# Side-chain replacements in a minibinder for an AraC family domain

A tryptophan on a β-strand marks the site considered here, which also takes in neighbouring strands and a loop rich in histidines. It belongs to an AraC family ligand binding domain-containing protein from Streptomyces chrestomyceticus, and the sequence used may represent a single domain.

Target sequence: MTTADGWVRYWRDGDRPVEAMHAHFFDHVYPPHSHHSYSFAITDAGAQSFHCRGGTHTSGAGMVMAFNPAEVHDGWPAADLGYRYRIMHIGPSVVSDMISDATEGRTGALPLFPDTPY

Starting minibinder, 81 residues: NLVFPPGLYRFKNEEKVEKLKKFLEEVKKKYESKGYKVIIEAFAVNKDEEGVDAFVELYISDYEALEEARKEVEEYLEKNR

Structure prediction before any mutation:
Amino acid sequence: MTTADGWVRYWRDGDRPVEAMHAHFFDHVYPPHSHHSYSFAITDAGAQSFHCRGGTHTSGAGMVMAFNPAEVHDGWPAADLGYRYRIMHIGPSVVSDMISDATEGRTGALPLFPDTPY
Amino acid sequence: NLVFPPGLYRFKNEEKVEKLKKFLEEVKKKYESKGYKVIIEAFAVNKDEEGVDAFVELYISDYEALEEARKEVEEYLEKNR
């Protein structure tokens, strides 16, 4: 029986493919999975370890994780208190629009983030 | 390849969450019998005086199958909240 209560706050935009979660998990393990969105997370407390692109990494407090669409990753606790983090999933169309606006229409091409974590 | 993720569903008590877990095991068996890789995890979070949330993760190795399964879960929730 798990004795540690986790908490989750979840928000989703009504119109755009954008969602966010703020959670603290003590012992939750994410299986290998991917999203059709970009994913960006910051670790608030504790640490989460994960596999991505053939490497094993750890995101501790203050570090940022980034995953590209369709990029397989997992996650597990890497500290005694588990991990507390904030994550956003942002659809590629939203990212493309943001880049197009920022470059005044010169490009809206989808980026590929080469590393994680930061 | 497992694809997509959580639902957060409010229930009156943990007994209802346990019933949801039993239903999700049947969903898992159904899609595994079709040849998909399926992982379903569900557990209680955010417990307070008014109830509890079920945090539900549904990972299926095919996106169309995942969307079908998600609709089945949503139909269950409409009838069993």
């Amino acid at each position: 029986m798990t004795t540690a209560d986790g908490w989750v706050r979840y928000w989703r935009d009504g119109d755009r493919p954008v969602e966010a979660m703020h959670a603290h998990f003590f012992d939750h393990v994410y299986p290998p999975h991917s999203h059709h969105s970009y994913s960006f997370a910051i670790t608030d407390a504790g640490a989460q370890s994960f596999h991505c692109r053939g490497g094993t990494h750890t995101s501790g407090a203050g570090m940022v994780m980034a995953f590209n669409p369709a990029e397989v990753h997992d996650g597990w606790p890497a500290a005694d208190l588990g991990y507390r983090y904030r994550i956003m999933h942002i659809g590629p169309s939203v990212v493309s629009d943001m880049i197009s606006d920022a470059t005044e229409g010169r490009t809206g091409a989808l980026p590929l983030f080469p590393d994680t974590p930061y | 390849n497992l694809v997509f993720p959580p639902g957060l569903y409010r229930f009156k008590n943990e007994e209802k969450v346990e019933k949801l877990k039993k239903f999700l095991e049947e969903v898992k068996k159904k899609y595994e019998s079709k040849g998909y890789k399926v992982i379903i995890e569900a557990f209680a979070v955010n417990k307070d005086e008014e109830g509890v949330d079920a945090f539900v993760e549904l990972y299926i190795s095919d996106y169309e199958a995942l969307e079908e399964a998600r609709k089945e879960v949503e139909e269950y929730l409409e009838k069993n909240r």

Every structure and binding effect below was predicted by computation, and none was measured.

The starting binder met the target mainly through its strands. Binder L8, V45 and F55 gathered around target V8, while binder F43 and F55 lay against target F25. Binder E57 hydrogen-bonded to target H28, and binder Y59 rested on target P31 and H33. Each variant was made from the best design so far, called the current lead, and compared with it.

## 1. N46→I

Binder N46, in a loop, lay against target W7 and hydrogen-bonded to the backbone of target V8. It was replaced with isoleucine, a branched hydrocarbon of similar size.

Predicted affinity was far lower, and the starting design remained the lead. The variant could not be placed reliably on the target, so its contacts were unknown. Isoleucine has no side-chain group that can form a hydrogen bond, which made loss of the link to target V8 a likely cause.

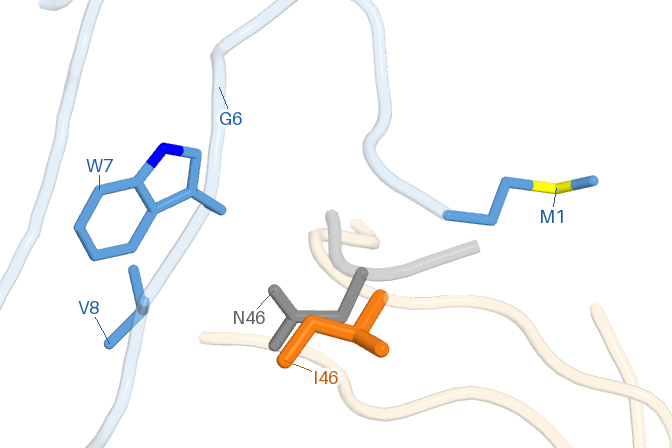
N46→I near target M1, G6, W7 and V8, with the old side chain in gray, the new one in orange and target residues in blue. These views use one predicted model apiece and draw its polar contacts as dashes; the description keeps to bonds found in a majority of the models.

## 2. N46→Y

The same asparagine, with its contacts to target W7 and V8, was changed to tyrosine, which offers an aromatic ring and a hydroxyl.

Computed binding went down sharply, and the replacement was discarded. Again no trustworthy bound arrangement emerged. The tyrosine hydroxyl sits much farther from the main chain than the asparagine amide, so it probably could not reproduce the hydrogen bond.

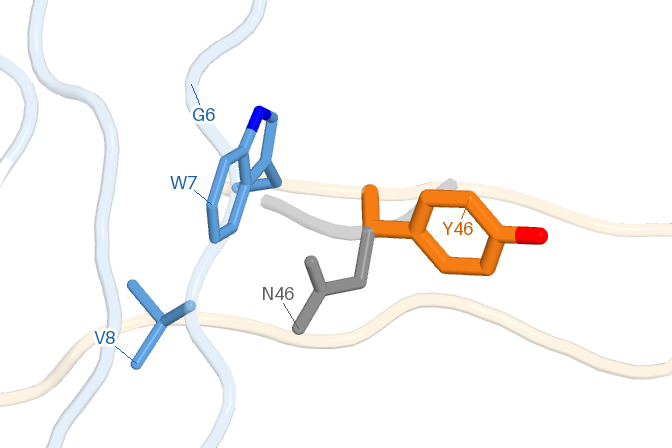
N46→Y, with the variant laid onto the earlier design's pose, beside target G6, W7 and V8.

## 3. F4→L

Binder F4, in the first strand, had no lasting contact with the target. Leucine kept the position hydrophobic while making it smaller and more flexible.

The modelled interaction got stronger, and this variant became the current lead. L4 nestled against target H33 and H35, and its backbone formed hydrogen bonds with target H35 and the backbone of target S34. The smaller side chain may have let the strand approach the histidine-rich loop closely enough for the main chains to pair.

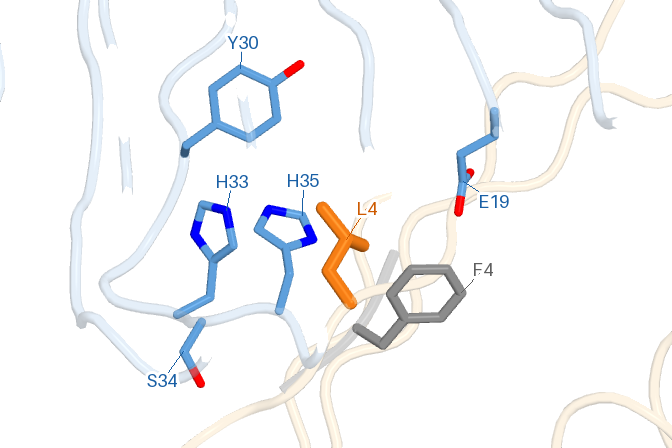
F4→L with target E19, Y30, H33, S34 and H35.

## 4. F43→G

In the current lead, binder F43 on the second strand touched target D5, F25 and H28. Glycine removed its side chain entirely.

The replacement was computed to be highly unfavorable and was not kept. No dependable complex was obtained. This lead may have relied on the ring's packing to hold its position, or may have been unable to absorb the extra flexibility that glycine brings to a strand.

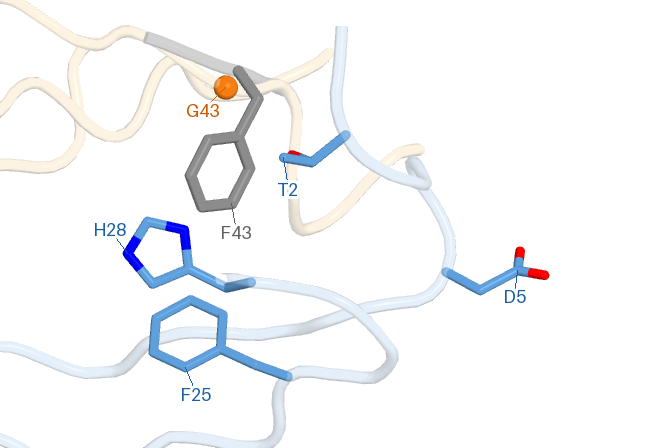
F43→G with target T2, D5, F25 and H28.

## 5. E14→D

Binder E14, in the first helix, leaned on target T2. Aspartate preserved the negative charge on a side chain one carbon shorter.

Predicted affinity was about the same, so the lead kept E14. D14 still reached target T2, suggesting that this contact did not depend on the extra length.

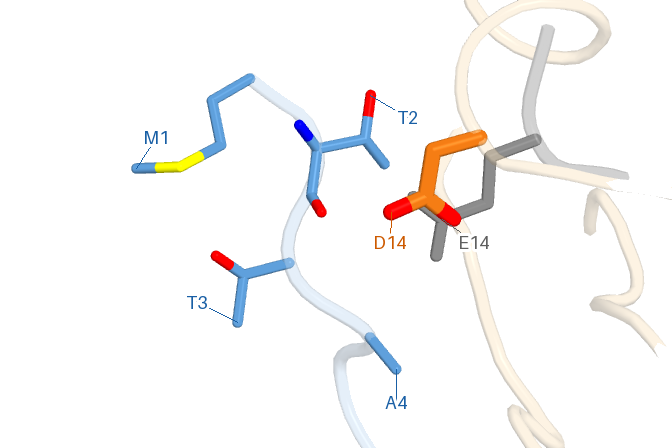
E14→D beside target M1, T2, T3 and A4.

## 6. N1→Q, P6→A and L66→A

This variant lengthened the amide of binder N1, which only grazed target S34 and V72. It also put alanine in place of binder P6, a first-strand residue lying on target Y10, and of binder L66, a second-helix residue with no persistent target contact.

Computed binding went up, and all three replacements were carried forward. Q1 hydrogen-bonded to target S34 and the backbone of target A70, and rested against target V72. The backbone of A6 hydrogen-bonded to target Y10, while A66 stayed out of the interface. Binder L4 also gained contact with target Y30. Meanwhile, binder F43 and A44 let go of target D5, and binder V45 left target G6.

Glutamine's longer reach could have helped, as could the backbone NH that alanine has and proline lacks. Because the replacements arrived together, none could be credited individually.

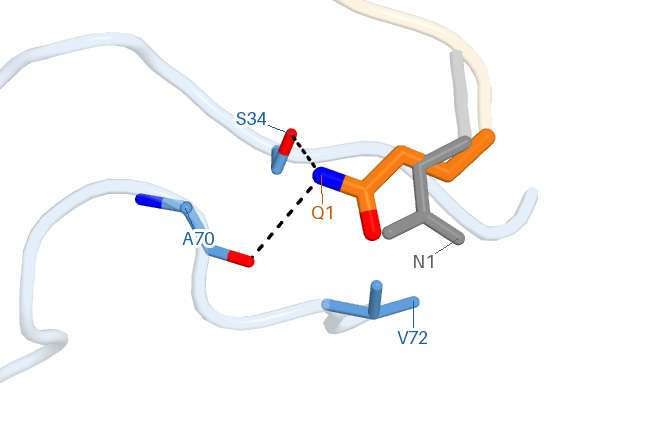
N1→Q with target S34, A70 and V72.

## 7. Q1→L, V3→A and E67→T

Leucine replaced binder Q1, which had engaged target S34, A70 and V72. Alanine replaced binder V3, a first-strand residue that just brushed target S34. Threonine replaced binder E67, which sat in the second helix without a regular target partner.

The modelled interaction got much weaker, and the current lead stood. The backbones of L1 and A3 hydrogen-bonded to that of target S34, and A3 touched target H33. Binder P5 gained contact with target Y10 and E19, and binder F55 with target Y10. However, the glutamine's contacts disappeared, binder L2 lost its backbone bond to target S34, and binder L4 came away from target Y30 and H33.

The start of the binder chain seemed to have shifted into a poorer fit along the loop. Threonine, which tends to suit helices less than glutamate, may also have contributed, but the effects could not be separated.

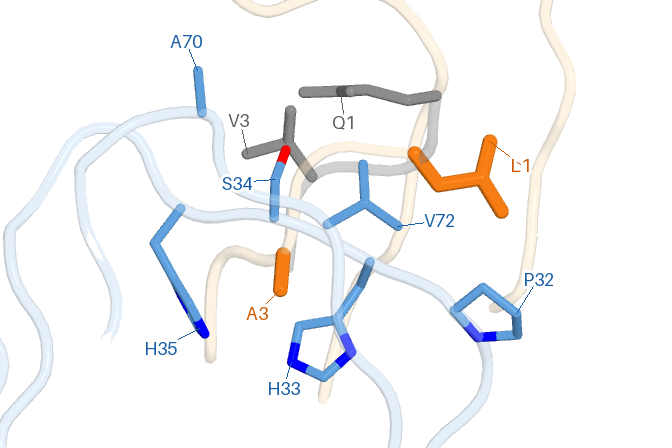
Q1→L and V3→A with target P32, H33, S34, H35, A70 and V72.

## 8. P5→A

Binder P5, in the first strand, made no consistent contact with the target. Alanine removed the ring that constrained its backbone.

Predicted affinity was higher, and A5 joined the current lead. The alanine made no consistent contact either. Elsewhere, binder F55 gained packing against target Y10, and the backbone of binder L4 lost its hydrogen bond to target H35. These contacts did not clearly explain the gain. One possibility is that the strand settled into a more regular shape without proline.

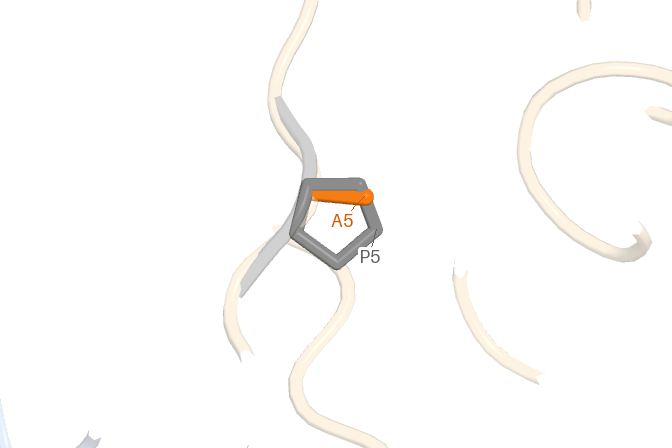
P5→A, with no target residue close enough to be drawn.

## 9. F43→M

By this stage, binder F43 lay against target M1 and H28. Methionine exchanged its rigid ring for a flexible hydrophobic chain.

Computed binding was essentially unchanged, and the lead retained phenylalanine. M43 touched target H28 but not target M1, implying that neither the ring nor the M1 contact was essential in this design.

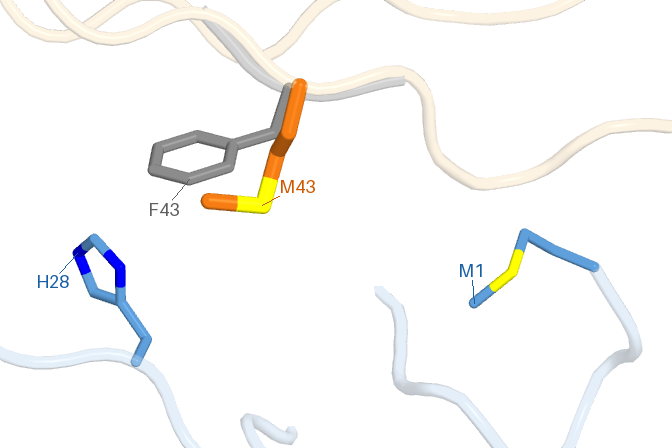
F43→M with target M1 and H28.

## 10. Y63→F

Binder Y63, in the second helix, rested on target H36. Phenylalanine removed only its hydroxyl.

The replacement was computed to be roughly neutral and was not adopted. F63 kept the contact with target H36, so the ring was probably the part that mattered for this packing.

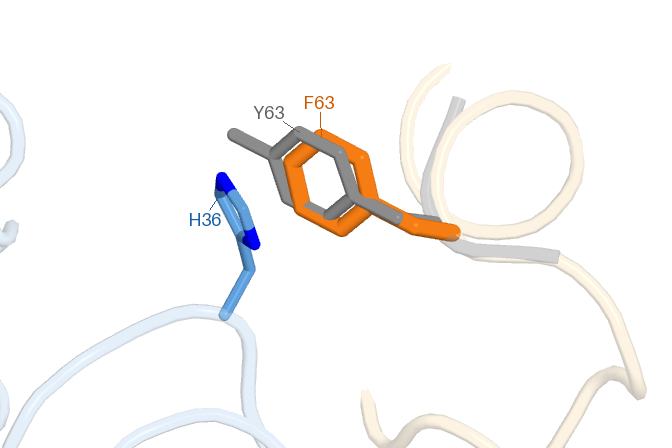
Y63→F beside target H36.

## 11. F43→G

Glycine was tried again at binder position 43, now in a lead that also carried Q1, A5, A6 and A66. Here the phenylalanine touched target M1 and H28.

Predicted affinity stayed about level, and the lead did not change. G43 had no stable target contact, and binder F55 lost touch with target Y10. The contrast with variant 4 showed that the effect of a replacement can depend on the surrounding sequence. F43 had already parted from target D5 and F25, and the altered start of the binder chain may have made the complex less reliant on it.

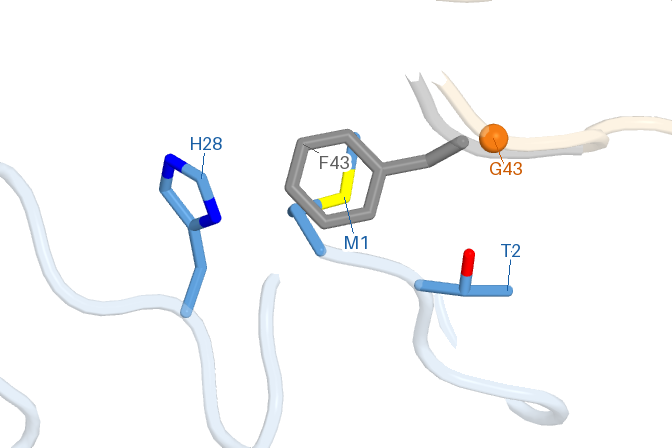
F43→G with target M1, T2 and H28.

## 12. E74→Q

Binder E74, in the second helix, formed a salt bridge with target R12. Glutamine has nearly the same shape but carries no charge.

Computed binding went down steeply, so E74 stayed. Q74 made no lasting contact with the target, pointing to the lost charge pair as the likely cause. The lead also placed binder R70 close to target R12, and the glutamate may have eased the repulsion between these positive side chains.

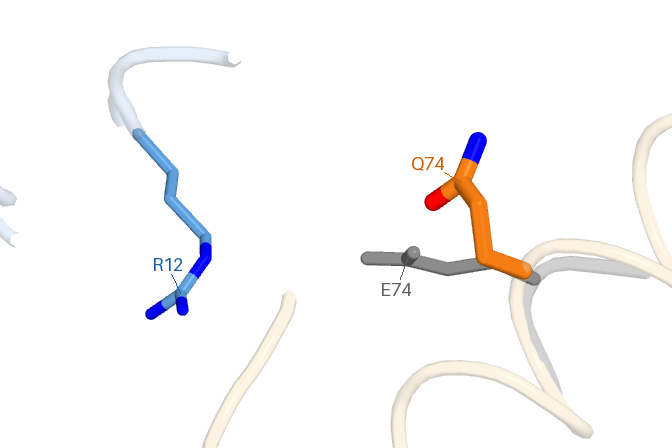
E74→Q beside target R12.

## 13. Y59→F

Binder Y59, on the third strand, lay against target P31 and H33. The replacement kept the ring and dropped the hydroxyl.

The modelled interaction was about as strong as before, and tyrosine remained in the lead. F59 kept both partners and added target Y30. Binder L2, I39 and E57 also gained packing against target H33, P31 and H28, respectively. The added contacts brought no clear predicted benefit, a reminder that more contact need not mean a better design.

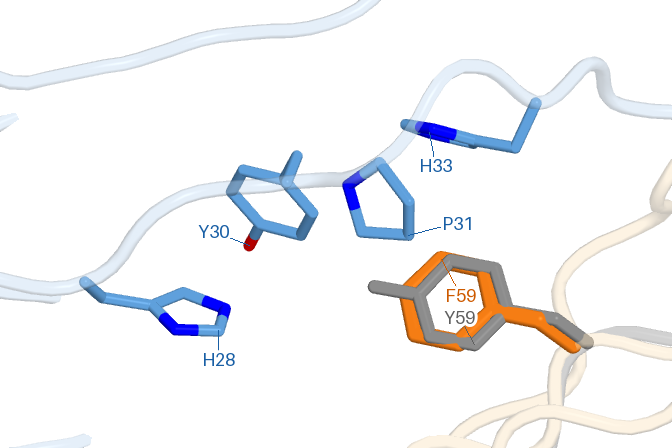
Y59→F with target H28, Y30, P31 and H33.

## 14. V45→L

Binder V45, on the second strand, touched target V8. Leucine added a carbon and moved the branch point outward.

Predicted affinity was little changed, and valine was retained. L45 met the same target valine, suggesting that there was room for a larger hydrophobic group but little more for it to bury.

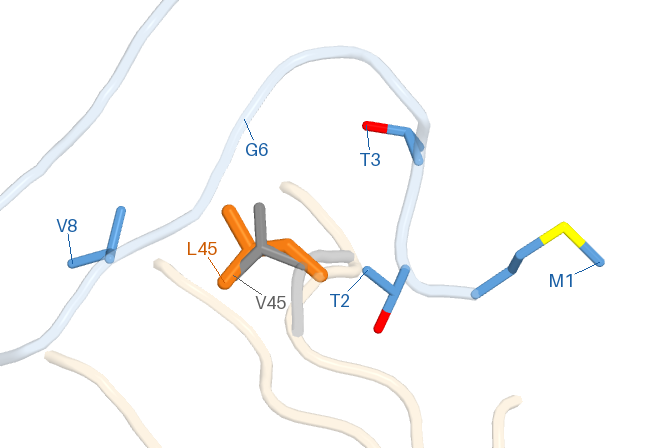
V45→L with target M1, T2, T3, G6 and V8.

## 15. N46→I

Binder N46 still lay on target W7 and hydrogen-bonded to the backbone of target V8. Isoleucine was now tested in the current lead.

The replacement was computed to be unfavorable and was rejected, though the penalty was smaller than in variant 1. I46 kept the contact with target W7 but lacked the hydrogen bond, and binder L8 lost contact with target R9. Hydrophobic packing apparently could not stand in for the amide, in agreement with the earlier variants at this position.

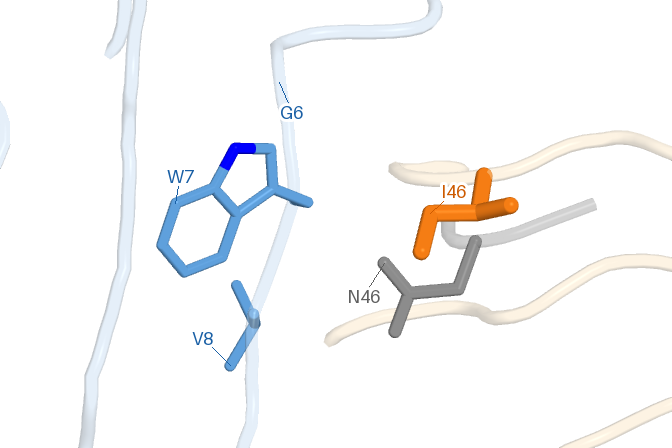
N46→I with target G6, W7 and V8.

## 16. K71→R

Binder K71, in the second helix, had no regular partner on the target. Arginine kept the positive charge in a broader, flatter group.

Computed binding held about steady, and the lead kept lysine. R71 found no regular partner either, as might be expected for a conservative replacement outside the interface.

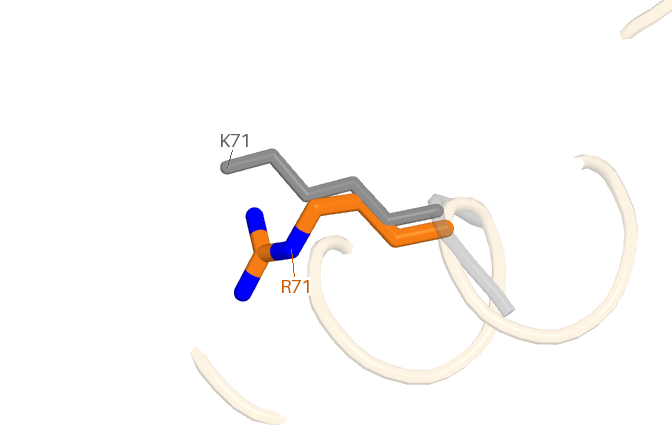
K71→R, with no target residue near enough to be drawn.

## The resulting design

The best design overall was variant 8, which carried N1→Q, F4→L, P5→A, P6→A and L66→A. Its predicted affinity was far higher than that of the starting binder, and its interface was modelled with confidence.

Final sequence: QLVLAAGLYRFKNEEKVEKLKKFLEEVKKKYESKGYKVIIEAFAVNKDEEGVDAFVELYISDYEAAEEARKEVEEYLEKNR

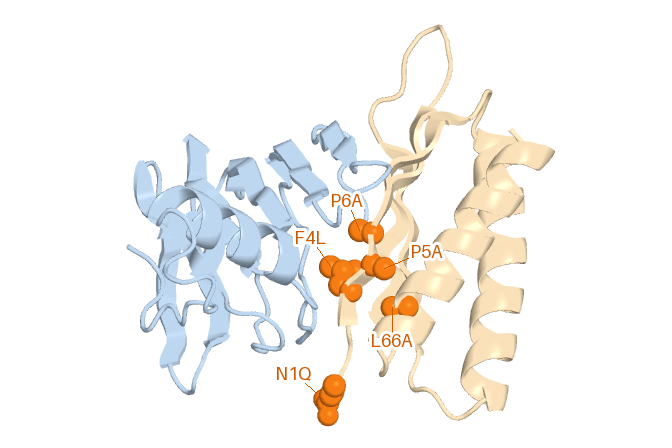
The whole final complex, with the target in pale blue, the binder in pale orange and side chains that differ from the start as orange spheres.

## What the predictions favor

The predictions favored a binder whose first residues run closely along the target's histidine-rich loop. Binder L2 and L4 paired with the backbone of target S34, and leucine, preferred over phenylalanine at position 4, fitted against target Y30, H33 and H35. Alanine was preferred over proline at binder position 5. Binder Q1, A6 and A66 were supported only as a group, with A6 engaging target Y10.

The clearest polar preferences were a short amide at binder position 46, bonded to the backbone of target V8, and a negative charge at binder position 74, facing target R12. Other contacts were present but never tested directly. Binder L8 and F55 covered target V8 and Y10, with F55 extending to target M21 and F25. Binder E57 hydrogen-bonded to target H28, and binder R70 formed a salt bridge with target E19.

The models accepted tyrosine or phenylalanine at binder positions 59 and 63, valine or leucine at 45, and conservative replacements at 14 and 71. They argued against isoleucine or tyrosine at 46, neutralizing E74, and combining Q1→L, V3→A and E67→T. Glycine at 43 was tolerated only in the later lead, so a hydrophobic side chain there remained the safer predicted choice.